Side-chain substitutions in a nanobody against a HIT family protein

The target was a HIT family protein with this sequence: MSGCVFCGIVAGEVPAFTVTDEPDGVAFLDTRPVFKGHVLVVPRTHLVTIADLPAETLPGYFRLVRRIAVAVQSGLGSGGTFVAMNNTVSQSVPHLHTHVVPRTKGDGLRGFFWPRTRYADDDEAKGFAERISAALA

The starting nanobody had this sequence: EVQLLESGGGEVQPGGSLRLSCAASGFTLSSYNMHWYRQAPGKQREWVSTIGSDGSTAYAESVKGRFTISRDNAKNTLYLQMSSLRAEDTAVYYCARRGLVNSPGFVWGQGTLVTVKP

Structure prediction before any mutation:
Amino acid sequence: MSGCVFCGIVAGEVPAFTVTDEPDGVAFLDTRPVFKGHVLVVPRTHLVTIADLPAETLPGYFRLVRRIAVAVQSGLGSGGTFVAMNNTVSQSVPHLHTHVVPRTKGDGLRGFFWPRTRYADDDEAKGFAERISAALA
Amino acid sequence: EVQLLESGGGEVQPGGSLRLSCAASGFTLSSYNMHWYRQAPGKQREWVSTIGSDGSTAYAESVKGRFTISRDNAKNTLYLQMSSLRAEDTAVYYCARRGLVNSPGFVWGQGTLVTVKP
């Protein structure tokens, strides 16, 4: 896809610090990491959000994400990982990418990224659950 | 020295077939994920297919079902079997071993031209 920086990385046209380049996807370092060793995992085709990922490609793509998470922890000696993706909202590059961020105890990420709210009552919570449940395909 | 050498390109009629070869030297091909790319006149280079070191394969949507990537480990050679060729498949085809850092760490062949006559 012309004009997409991640498509350019996949095609070898845009430089990146590549961790792996495989049939199931390409993994490379985020240039503005949350913590050093922050990896982005992208599919080889230009898909925008998780909703666009074809069913047949799901297992391979997420096996790669899992392997990257393991490698980040073992290779960097981190205490764990945070694995997430933004779909549409806060997605600065509209090419599907999974963040794999190395974590250490006390690094502060949890408090920064986990604002909390509460439901007014159980009926409100039930209403949200019912609407989501009714929309499942 | 790490080198890749493509061959097998040529002119073909629509619906025809060609088999491209990529001879690797200076490294064991089966230890790496290997790729085919192509570049049509006036277009950006695009990914075509990948074979992983474990033998798994992936294809660009535009070639899926028509192209097959394979390798012969004894000959240290990568292949692209192309069938049901179309005019839009006209391009210079490159094999590649991708390094951890894009250019100059990428190893490319010189390319082989495939022309599908209209």

Every structure and outcome described here was a computational prediction, and none was measured in a laboratory.

The Ser103Arg substitution in the binder's CDR3 was predicted to enhance affinity over the starting design. Neither serine nor arginine made a lasting contact with the target, and binder Arg98 lost its hydrogen bond to the backbone of target Val10, so the contacts did not explain the gain. This variant became the reference, the design on which further substitutions were made and against which they were judged.

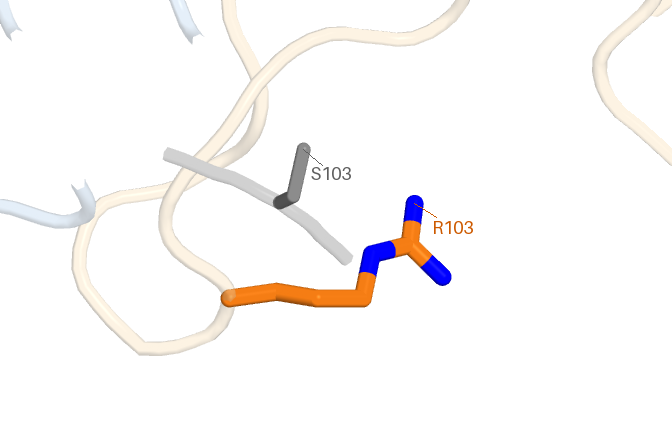
Ser103Arg, with the old binder overlaid on the new pose, the old side chain gray and the new one orange; target residues, blue in close-ups, were too distant to draw. Dashes in these pictures mark polar contacts in a single prediction; the text counts only contacts that most of the models share.

The complex formed by the target and the binder bearing Val101Trp, in CDR3, was predicted to be looser than with the reference. Valine had made no consistent contact, and the much larger tryptophan only grazed target Phe17. Elsewhere, binder His35 gained a hydrogen bond to target Asp21, and binder Arg98 recovered its bond to target Val10, which left the decline unexplained. Val101 was retained.

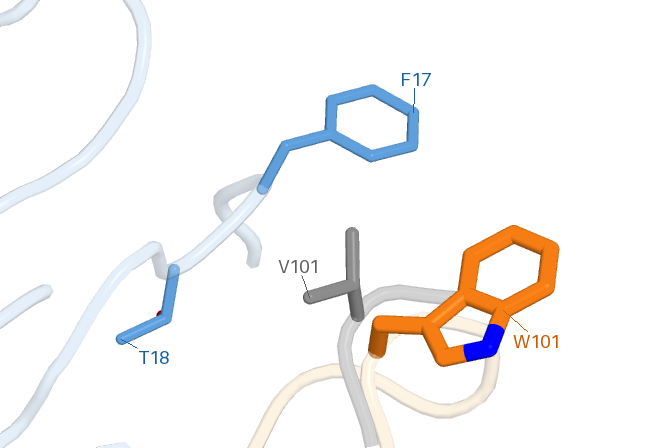
Val101Trp beside target Phe17 and Thr18.

Given Gly52His in CDR2 and Phe106Leu in CDR3, predicted binding dropped sharply. In the reference, binder Gly52 lay just within reach of target Pro23, and the Phe106 ring rested against target Ala11 and Gly12. The variant could not be placed reliably on the target. Histidine might have crowded the proline, or leucine might have covered too little surface, but this pair alone could not separate those possibilities. Neither substitution was kept.

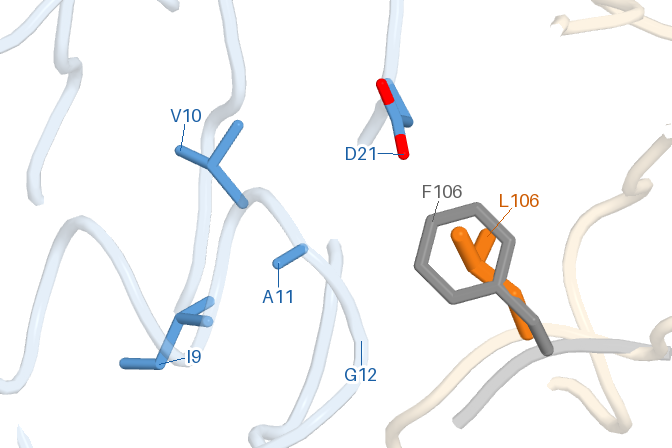
Phe106Leu overlaid on the reference pose, with target Ile9 to Gly12 and Asp21.

With Pro104Phe installed in CDR3, the nanobody was expected to be an equivalent binder to the reference. Phenylalanine lay against target Pro15 just as proline had, and the backbone of binder Arg45 gained a hydrogen bond to target Glu13. The larger ring found no additional partner, which may be why it brought no advantage. The reference stayed unchanged.

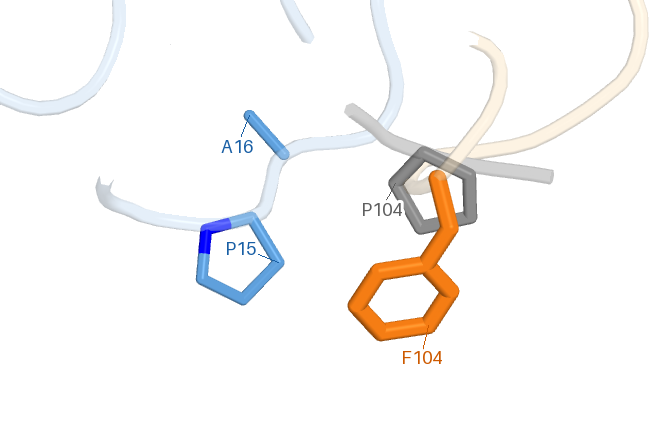
Pro104Phe beside target Pro15 and Ala16.

With His35Ile in CDR1 and Thr50Phe in CDR2, the variant ranked far below the reference in predicted binding. Binder His35 had pressed against target Asp21, and binder Thr50 against target Pro23, but no dependable arrangement emerged for their replacements. Isoleucine offers a carboxylate no polar partner, and phenylalanine needs much more room than threonine, so either could have been responsible. Both were set aside.

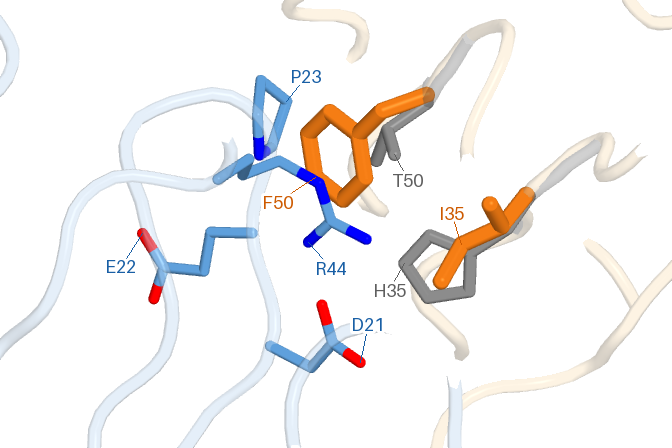
His35Ile and Thr50Phe overlaid on the reference pose, with target Asp21, Glu22, Pro23 and Arg44.

The Asn33Asp and Arg98Ala substitutions, in CDR1 and CDR3, together greatly reduced predicted affinity. Binder Asn33 had formed a hydrogen bond to the backbone of target Asp21 while lying against Asp21 and Glu22, and binder Arg98 had leaned on target Thr18. The variant's position on the target was uncertain. Adding a negative charge and removing a positive one plausibly made a poor match for this acidic stretch, though the share of each change was unknown. Neither was carried forward.

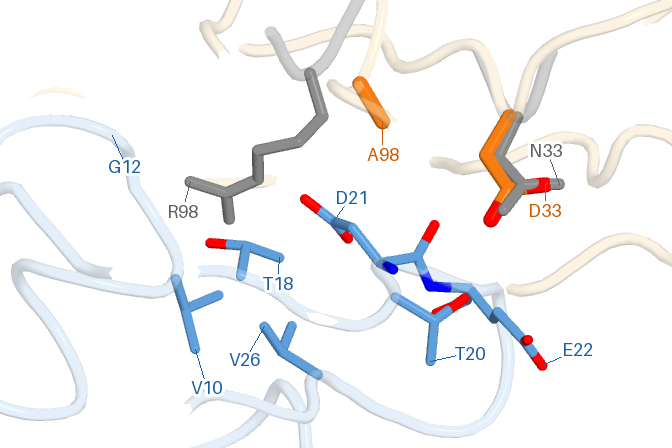
Asn33Asp and Arg98Ala overlaid on the reference pose, with target residues including Val10, Thr18, Asp21 and Glu22.

The complex bearing Thr57Val in CDR2 and Phe106Leu in CDR3 was modelled as about as tight as the reference complex. Valine, like threonine, only brushed target Pro23. Leucine kept the contact with target Gly12 but gave up Ala11, while binder Tyr37 came to rest against target Val10. Because leucine was tolerated here, Gly52His became the likelier cause of the drop seen when it accompanied Phe106Leu. The reference was retained.

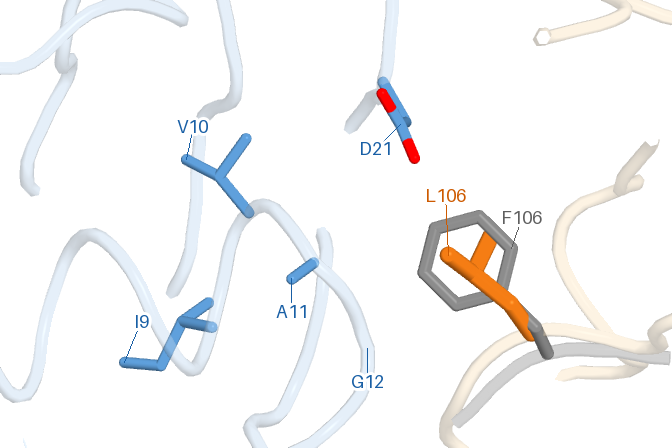
Phe106Leu with target Ile9 to Gly12 and Asp21.

Given Gly99Pro and Phe106Pro, both in CDR3, computed binding fell. Pro99 made only a glancing contact with target Thr18, where glycine had made no steady one, and Pro106 lost the aromatic ring's contacts with target Ala11 and Gly12. Binder Tyr37 also lost a hydrogen bond to target Arg44, and binder Arg98 no longer lay against Thr18. Binder Arg45 gained hydrogen bonds to the backbone of target Ala11 and Gly12 and a salt bridge with Glu13, apparently too little to compensate. Lost packing or a loop stiffened by two prolines could have caused the decline, and the pair was discarded.

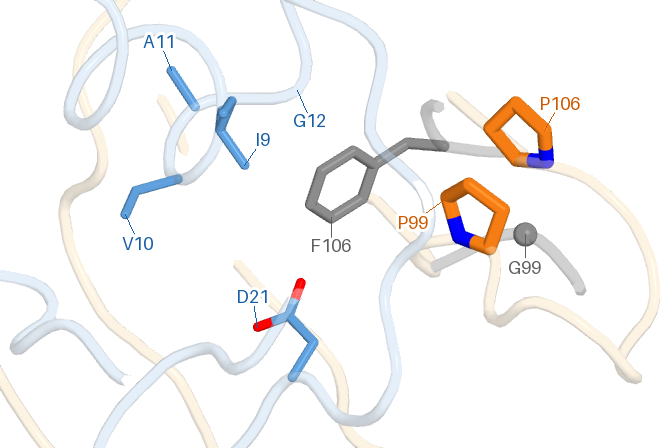
Gly99Pro and Phe106Pro with target Ile9 to Gly12 and Asp21.

With Ala58Ile installed in CDR2, the nanobody was predicted to be a far inferior binder. The alanine methyl group had sat against target Pro23, whereas the isoleucine variant yielded no trustworthy placement. As the only change, it suggested that the space beside this rigid proline was too small for a larger, branched side chain, even a hydrophobic one. Ala58 stayed.

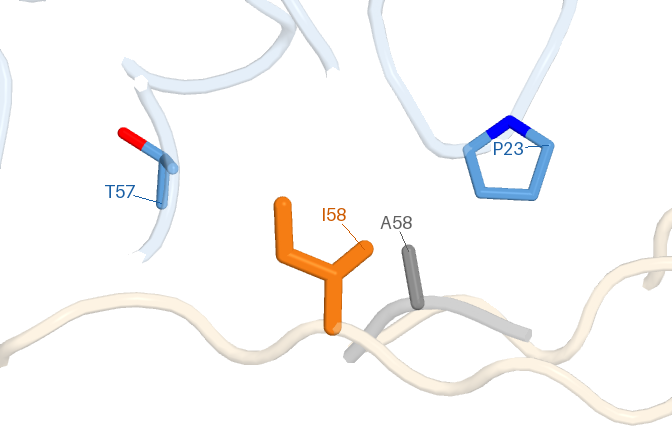
Ala58Ile with target Pro23 and target Thr57.

With Asn102Thr and Pro104Ala in CDR3, the variant ranked above the reference in predicted binding. Asn102 had lacked a steady partner, while threonine lightly touched target Ala16, Phe17 and Thr18. Alanine gave up the proline's contact with target Pro15. Nearby, binder Leu100 settled against target Thr18 and Thr20, and binder Arg98 regained its hydrogen bond to the backbone of target Val10. The loop may have found a better fit along the target, although neither substitution could be credited alone. This variant became the reference.

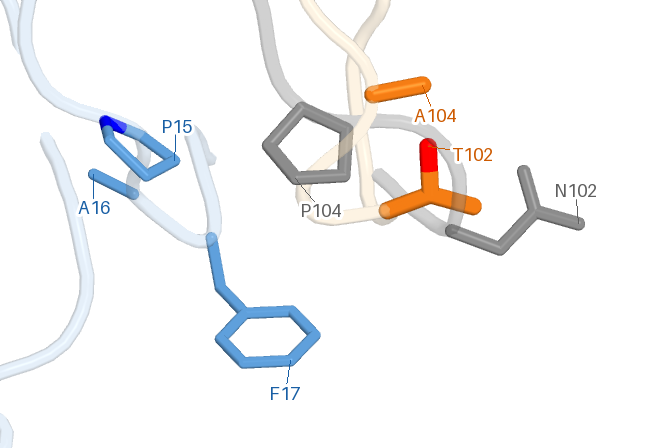
Asn102Thr and Pro104Ala beside target Pro15, Ala16 and Phe17.

The Ala58Tyr and Arg103Tyr substitutions, in CDR2 and CDR3, were predicted to reduce affinity severely. In the reference, binder Ala58 touched target Pro23, and binder Arg103 now lay against target Phe17. The variant's contacts could not be assigned with confidence. Crowding at position 58 would agree with the Ala58Ile result, but a contribution from Tyr103 could not be excluded. Neither was adopted.

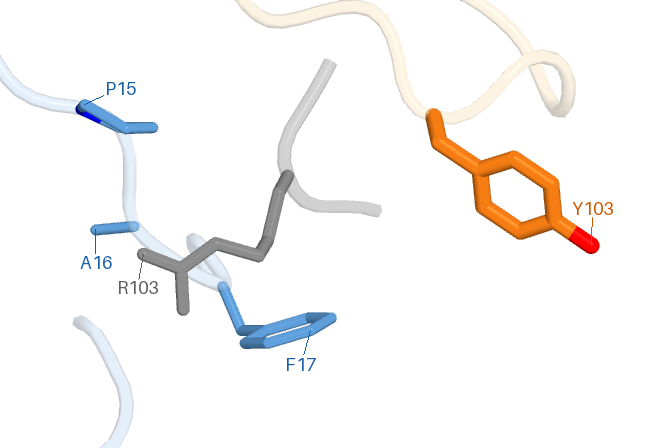
Arg103Tyr overlaid on the reference pose, with target Pro15, Ala16 and Phe17.

The complex formed with the binder bearing Gly99Ile, in CDR3, was predicted to be tighter than with the reference. Glycine had skimmed target Thr18, isoleucine made no persistent contact, and binder Arg98 lost a hydrogen bond to Thr18, so the contacts offered no explanation. Replacing a flexible glycine may have steadied the loop in a useful shape, a benefit not seen when proline was tried there alongside Phe106Pro. Ile99 joined the reference.

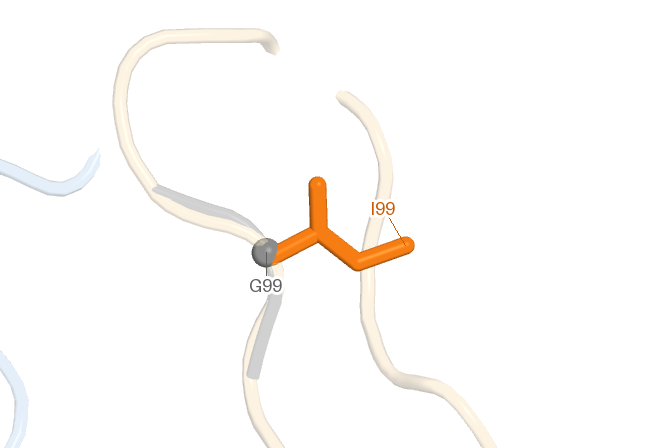
Gly99Ile, with no target residue near enough to draw.

Given Val101Trp on this reference, predicted binding stayed level. Valine and tryptophan each formed the same hydrogen bond from their own backbone to that of target Thr18. Such a bond need not depend on the side chain, and its absence from the earlier background might explain why the same substitution had been unfavorable there. Val101 was kept.

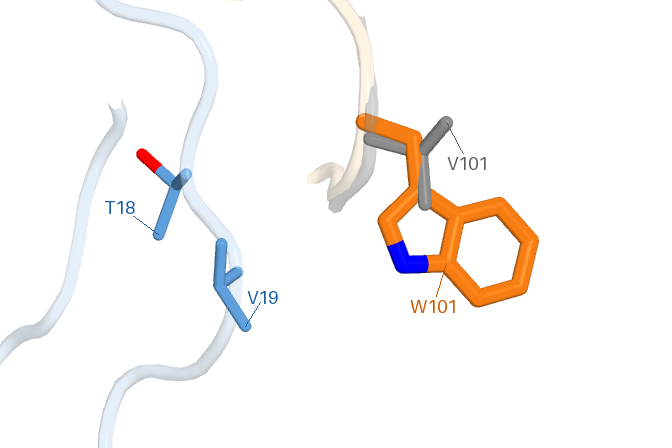
Val101Trp beside target Thr18 and Val19.

With Arg103Ser installed, restoring the starting residue, the nanobody was expected to bind about as well as the reference. Arginine had rested on target Pro15 and Phe17, and serine rested on Pro15 and Ala16. The earlier advantage of arginine therefore seemed to depend on the surrounding CDR3 sequence, which had since changed. The reference kept Arg103.

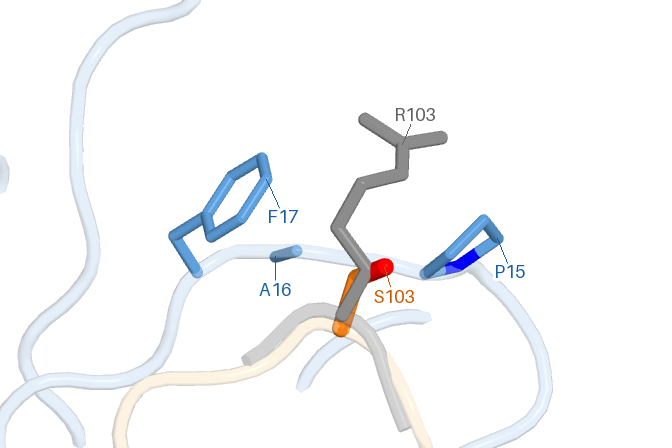
Arg103Ser beside target Pro15, Ala16 and Phe17.

With Asn33Asp alone, in CDR1, the variant ranked far below the reference in predicted binding. Asparagine had bonded to the backbone of target Asp21 and nestled against Asp21 and Glu22, while aspartate gave no reliable model of the complex. The two side chains are nearly the same size, so the likely causes were charge repulsion and the loss of a hydrogen bond donor. This change sufficed for a large drop without Arg98Ala, leaving the cost of that substitution unknown. Asn33 was retained.

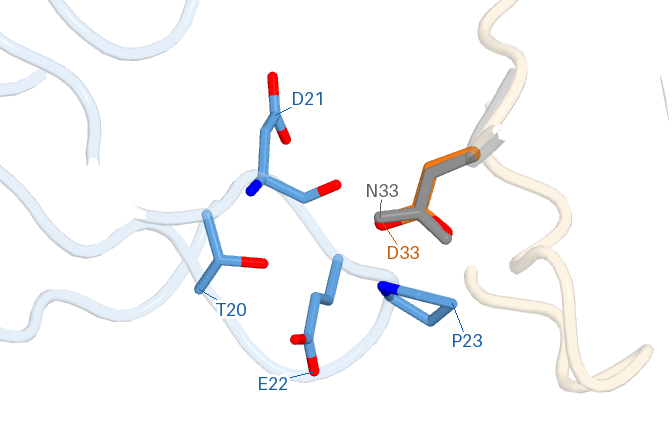
Asn33Asp overlaid on the reference pose, with target Thr20 to Pro23.

The best design overall carried Gly99Ile, Asn102Thr, Ser103Arg and Pro104Ala, all in CDR3. It ranked far above the start in predicted binding, and its interface was modelled with moderate confidence.

Its sequence was: EVQLLESGGGEVQPGGSLRLSCAASGFTLSSYNMHWYRQAPGKQREWVSTIGSDGSTAYAESVKGRFTISRDNAKNTLYLQMSSLRAEDTAVYYCARRILVTRAGFVWGQGTLVTVKP

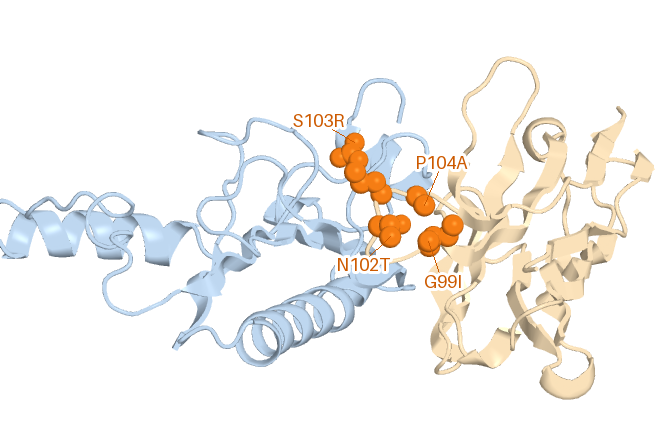
The whole final complex, with the target pale blue, the binder pale orange and the side chains that differ from the start as orange spheres.

Taken together, the predictions favored polar or positive partners for the target's acidic Asp21 and Glu22. In the best design, binder Asn33 and His35 formed hydrogen bonds with Asp21, and binder Arg98 made a salt bridge to it while bonding to the backbone of target Ile9 and Val10. Only Asn33 was tested alone, and there the neutral amide was strongly preferred. Around target Pro23, the predictions favored small side chains, most clearly binder Ala58 and, less certainly, Gly52 and Thr50. Binder Phe106 covered target Ala11 and Gly12, in a position where leucine also seemed acceptable. The framework added contacts from residues that were never varied: Tyr37 with target Val10, Ala11 and Arg44, Trp47 with target Arg44 and Thr45, and Gln44 with target Ser2.

In CDR3, the predictions favored isoleucine at 99 and the pairing of Thr102 with Ala104, in a loop that laid Leu100 against target Thr18 and Thr20 and bonded the backbone of residue 101 to Thr18. In that setting, position 101 accepted valine or tryptophan, and position 103 arginine or serine. They argued against a negative charge at 33 and added bulk at 58 and, on evidence from paired changes only, against larger residues at 50 or 52, a nonpolar residue at 35, and prolines at 99 and 106.